The starting design was a nanobody modelled against bacterial holo-[acyl-carrier-protein] synthase, with its CDR3 lying along a target strand and its framework against a neighbouring helix.

Target: MIIGIGNDIFEVTRMKRELERDGESLKRQLFTPREIVYCESKRYPERHFAARFAAKEALLKALSTGLTTEMSWHEVEIQNKQNGQPFFMLSGKILETANRLGANKLFLSLSHTEEWASANVILES

Starting nanobody: QVQLVETGGGLVQAGGSLRLSCAASGNISNIVRMGWFRQAPGKQRELVAAISSDGSTDYADSVKGRFTISRDNTKGSVYLQMNSLKPEDTAVYYCAALVPEAGSAARYYWGRGTQVTVSS

Structure prediction before any mutation:
């Protein structure tokens, strides 16, 4: 049973600008160390950062919540299977929220171009 | 599919110790994280401890220093050593495993739970 859906689109050039302006502080706020290592290993890191941020926003929309003061962006981590397919690893209050809603299966699909990153999330019981 | 079976629960006096075990069976090579959650009557299920395939661990603040999570890398088993138990640790303890799956998905699998009761 589908219990939530979320979508987000994020401009890659905006991500690049924000990270260049105050990159280390903002980067560490939004992304885990593992995510940073992954994205920086890519030819165009800003595209992968933008996609991960879009994924985190899409997840919050699917959960019908915003980022509350009890939550951290690090509670949502995007990792990749060996075949490159992304998936969520949740922790903290965000995982607790997903459990309360009965979201046992999380779908994540990412795409990006030079200009845009997109994420789609489906939550299923 | 992954099946999880918890053992080691029971009744123990405050200050005592218990060791919970969780045996995973099925397609266990794809498990990327295992952990323990607990649910006391009338409360929400909360994370107690988790361990990822890279060895990193998470603990709830309420159990830090008293509980230790460990895993057998070859068997897909996870253990929770619970020391200095308090009455507020009384709950059903659930084993959980996170498995990436086909179709752009990842799924949490849950055990049936094991009761831990800490008496004064």

Binder residues 104, 106 and 108 made backbone hydrogen bonds to target L108, L106 and N104, while CDR1 covered target F87 and M89. Numbering is sequential along each chain, not an antibody scheme, and edits always refer to the binder. All structures and outcomes here were predicted by computer, not measured.

## Variant 1

The edits were R33Q, S104P and A106S. R33 had touched target M89, S104 had hydrogen-bonded to target Q85, and A106 had rested on target F87. With these introduced, predicted binding improved greatly.

Q33 added a hydrogen bond to the target L90 backbone, P104 met target F107, and the strand pairing survived. Proline may have stiffened the loop while supplying a nonpolar contact, though no edit was isolated. All three were carried forward.

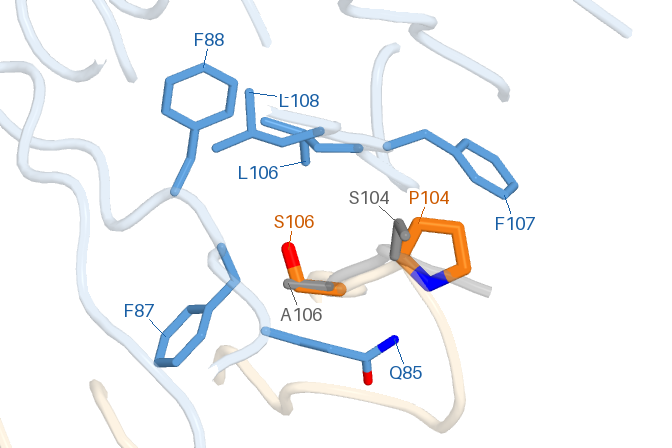
A106S and S104P near target F87, L106 and F107, with old side chains gray, new ones orange and target residues blue. The close-ups each come from a single predicted structure, whose polar contacts are dashed; a bond that most other predictions lack is treated as absent in the text.

## Variant 2

Consider D54F, E101Y, A102D and G103N. D54 and E101 had formed salt bridges with target R34 and K105, while A102 grazed target K81 and G103's backbone bonded to it. The set hurt predicted binding badly.

Both bridges and the glycine's bond disappeared. A new bridge from D102 to target K81 apparently could not compensate.

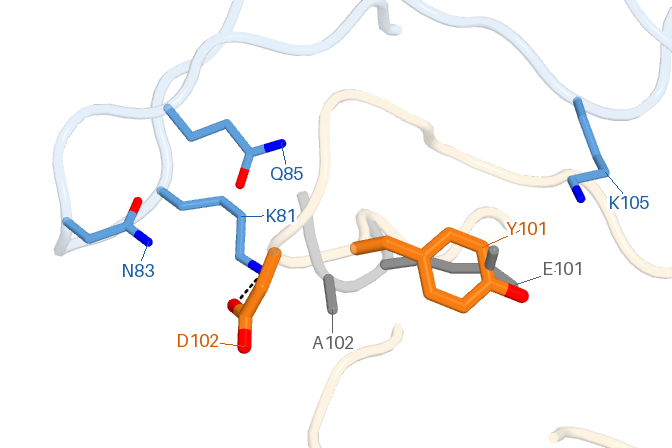
E101Y and A102D near target K81, Q85 and K105.

## Variant 3

D58G, S106Y, R107K and Y108F changed residues touching target G92, L106, K105 and L95, respectively. Against the best design so far, modelled binding was judged far worse.

No reliable pose emerged. Tyrosine at binder position 106 may have crowded the paired strands.

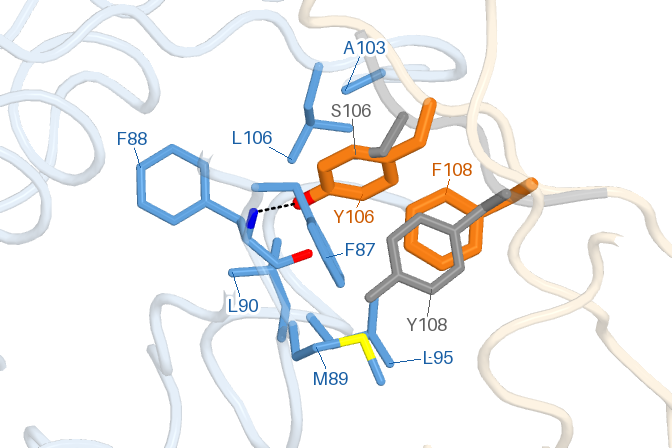
S106Y and Y108F near target F88, L95 and L106.

## Variant 4

Next came Q33W, A105Y, R107Q and Y108F. Q33 and Y108 had hydrogen-bonded to the target L90 backbone, and A105 and R107 had touched target K105. The prediction was reduced affinity.

W33 reached target L95 and Y105 kept alanine's partners, but both bonds to target L90 vanished. Added hydrophobic bulk perhaps could not repay that loss.

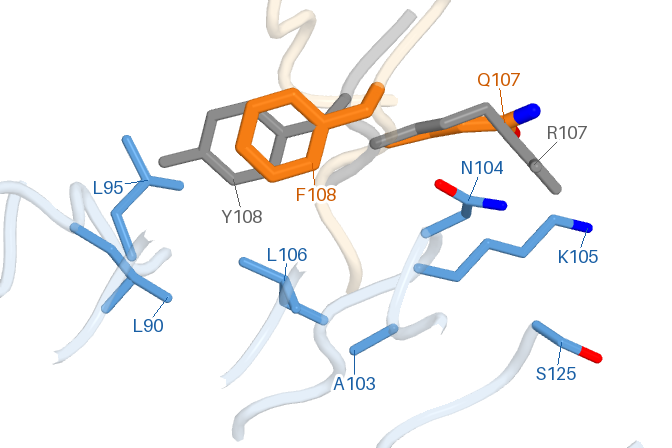
Y108F and R107Q near target L90, L95 and K105.

## Variant 5

V32W, S52D and P104D replaced residues resting on target F87, M89 and F107, respectively. This variant was expected to bind far worse.

W32 added target Q79 and D52 bridged to target R34, but the contacts of positions 52 and 104 with target M89 and F107 went. Aspartates probably suited those nonpolar neighbours poorly.

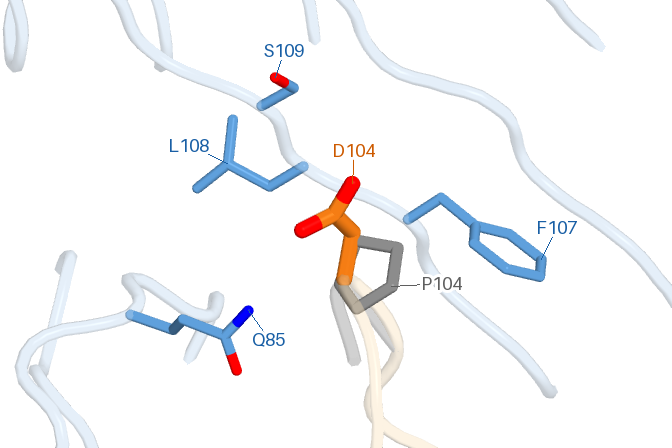
P104D near target Q85, F107 and L108.

## Variant 6

P104F, A105L and S106L enlarged three residues running along target K105 to L108. Built into the best design so far, they sharply loosened predicted binding.

The nanobody could not be placed with confidence, possibly because so much bulk kept the backbones apart.

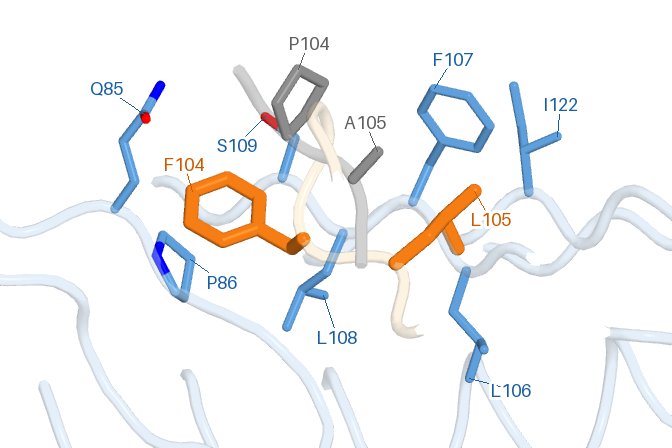
A105L and P104F, laid onto the earlier pose, near target L106, F107 and L108.

## Variant 7

The edits were D54S, P100Y and Y108A. D54 had paired with target R34, P100 had touched target K81 and F87, and Y108 had lain against target L95 and L106. Once they were introduced, computed binding weakened greatly.

The pose was uncertain. Removing both a charge partner and an aromatic anchor was a plausible cause.

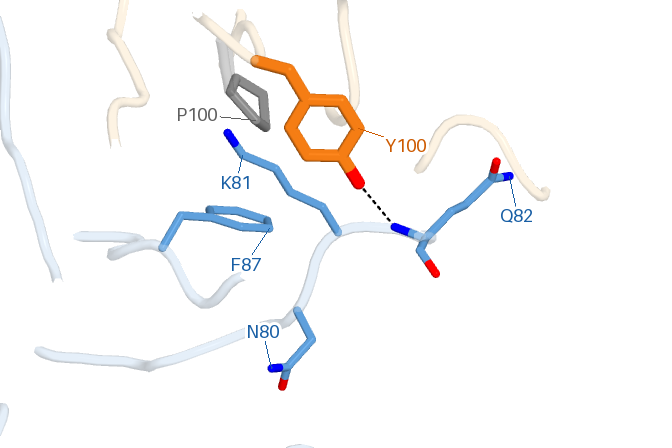
P100Y near target K81 and F87.

## Variant 8

Take D54E, P104K, A105S and S106W, which altered the partner of target R34 and the stretch beside target K105 to L108. They did heavy damage to predicted binding.

No dependable structure resulted. As in variants 3 and 6, a large residue at binder position 106 may have obstructed pairing.

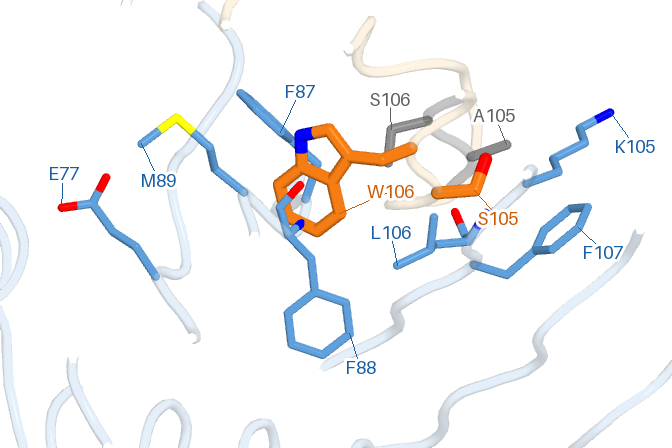
S106W and A105S, laid onto the earlier pose, near target F87, K105 and F107.

## Variant 9

P100N, P104R, A105G and Y108R changed residues touching target F87, F107, K105 and L95, respectively. Compared with the best design so far, predicted binding came out far worse.

N100 kept proline's partners, but R104 moved to target S109, G105 made only glancing contact, and R108 retained just its backbone bond. Lost hydrophobic packing was the likely cost.

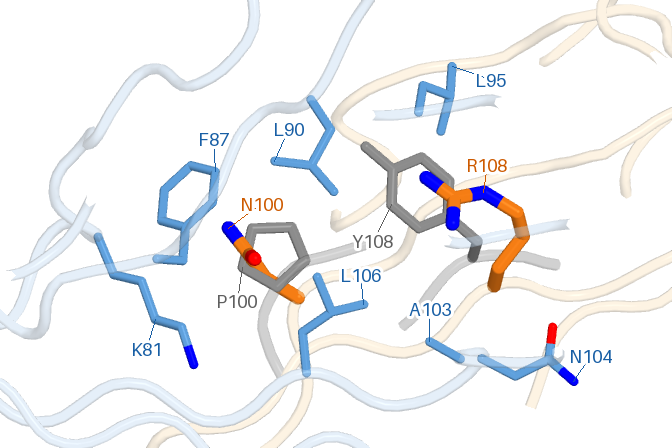
Y108R and P100N near target K81, F87, L95 and L106.

## Variant 10

Here the edits were S52T, P104V, S106R and R107Q, at residues contacting target M89, F107, L106 and K105, respectively. The computed verdict was much lower affinity.

R106 gained contacts with target F88 and L90, but the pose shifted, and binder positions 33 and 104 lost their hydrogen bonds. Accommodating arginine may have displaced the rest of the interface.

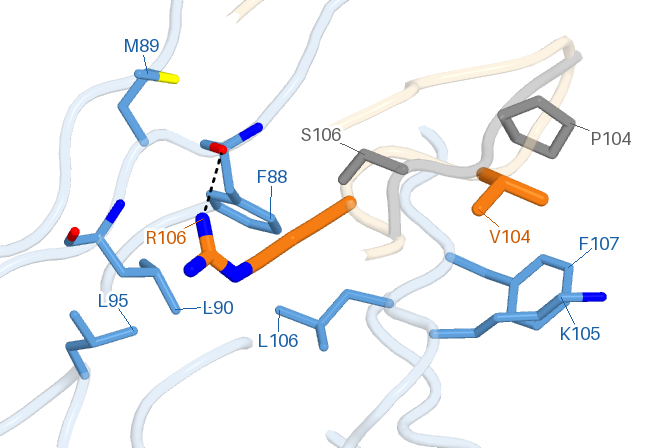
S106R and P104V near target F88, L90 and F107.

## Variant 11

E101L, A102R and Y108W came together. E101 had bridged to target K105, A102 had skimmed target K81, and Y108 had contacted target L90, L95 and L106. The variant was predicted to bind much more weakly.

The bridge disappeared, R102 gained nothing, and W108 lost target L90 and L106. Tryptophan's larger ring perhaps fitted poorly among these leucines.

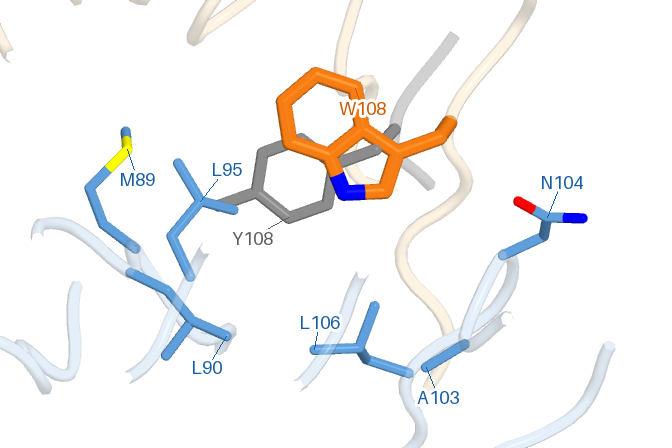
Y108W near target L90, L95 and L106.

## Variant 12

L98M, G103S and P104D replaced residues contacting target M89, K81 and F107, respectively. Engineered into the best design so far, they greatly loosened modelled binding.

M98 added target F87, but S103 lost the bond to target K81, and D104 traded target F107 and L108 for Q85. Replacing both glycine and proline probably reshaped the turn.

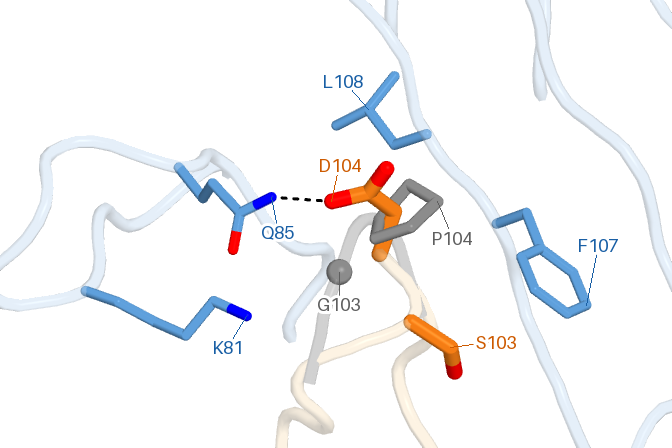
P104D and G103S near target K81, Q85 and F107.

## Variant 13

The edits were D58L, L98N and Y108E. D58 had bonded to the target G92 backbone, L98 had touched target M89, and Y108 had covered target L95 and L106. With them in place, predicted binding fell steeply.

No convincing pose was found. Polar replacements likely suited the methionine and leucine surface badly.

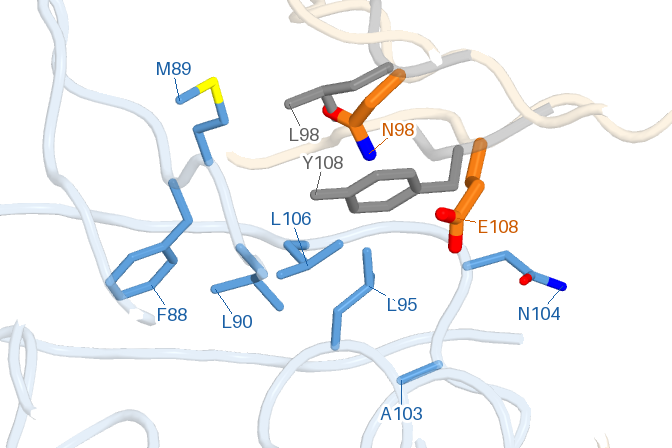
Y108E and L98N, laid onto the earlier pose, near target M89, L95 and L106.

## Variant 14

Now consider L98Y, P100L, A105Y and Y108F. L98 had touched target M89; P100, target K81 and F87; A105, target K105 and F107; and Y108, target L90, L95 and L106. Together the edits helped predicted binding, and all were carried forward.

Y98 lay against target F88 and M89 and hydrogen-bonded to the former's backbone. L100 and Y105 kept their predecessors' partners, while F108 gave up the bond to target L90 and added packing against target N104. A105Y and Y108F had also appeared in the weaker variant 4, which hinted at a contribution from Y98 or L100 without proving it.

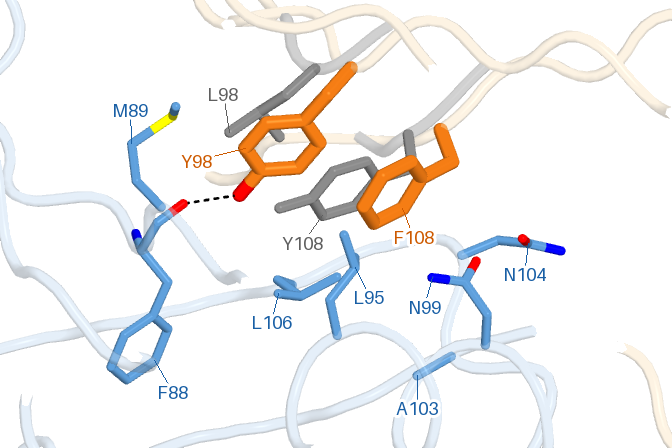
Y108F and L98Y near target F88, M89, L95 and N104.

## Variant 15

S52H, L100I, P104A and F108R followed. S52 had only brushed target M89, while the others had touched target F87, F107 and L95, respectively. Against the best design so far, now variant 14, computed binding was judged far worse.

The pose was too uncertain to interpret, though arginine was again a plausible misfit among the target's leucines.

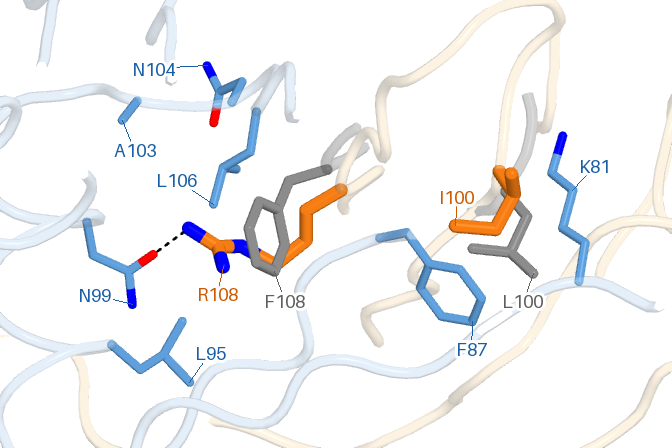
F108R and L100I, laid onto the earlier pose, near target F87, L95 and L106.

## What the predictions favored

Variant 14 was best overall, with far better predicted binding than the start. It carried R33Q, L98Y, P100L, S104P, A105Y, A106S and Y108F.

Final nanobody: QVQLVETGGGLVQAGGSLRLSCAASGNISNIVQMGWFRQAPGKQRELVAAISSDGSTDYADSVKGRFTISRDNTKGSVYLQMNSLKPEDTAVYYCAAYVLEAGPYSRFYWGRGTQVTVSS

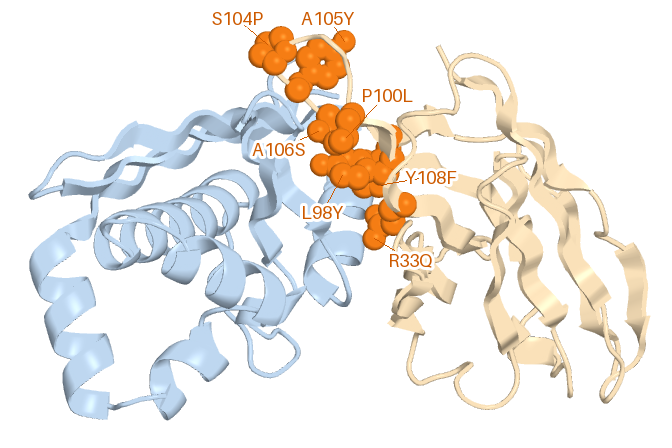
The final complex, with the target pale blue, the binder pale orange and side chains differing from the start as orange spheres.

Because edits always came in groups, the preferences at each position remained inferences. The predictions favored a CDR3 paired through the backbones of binder positions 106 and 108 to target L106 and N104. That went with proline at binder 104 against target F107, a small residue at binder 106, and phenylalanine or tyrosine at binder 108 against target L95 and L106.

Around this core, binder Q33 and Y98 covered target M89 while hydrogen-bonding to nearby backbone, and binder positions 100 and 105 accepted leucine and tyrosine. Binder D54 kept its bridge to target R34, and framework F37, L47 and W110 held the helix. The bridge from binder E101 to target K105 appeared dispensable.

The predictions disfavored designs with bulk at binder 106, any tested replacement of binder G103 or P104, or alanine, tryptophan or a charge at binder 108.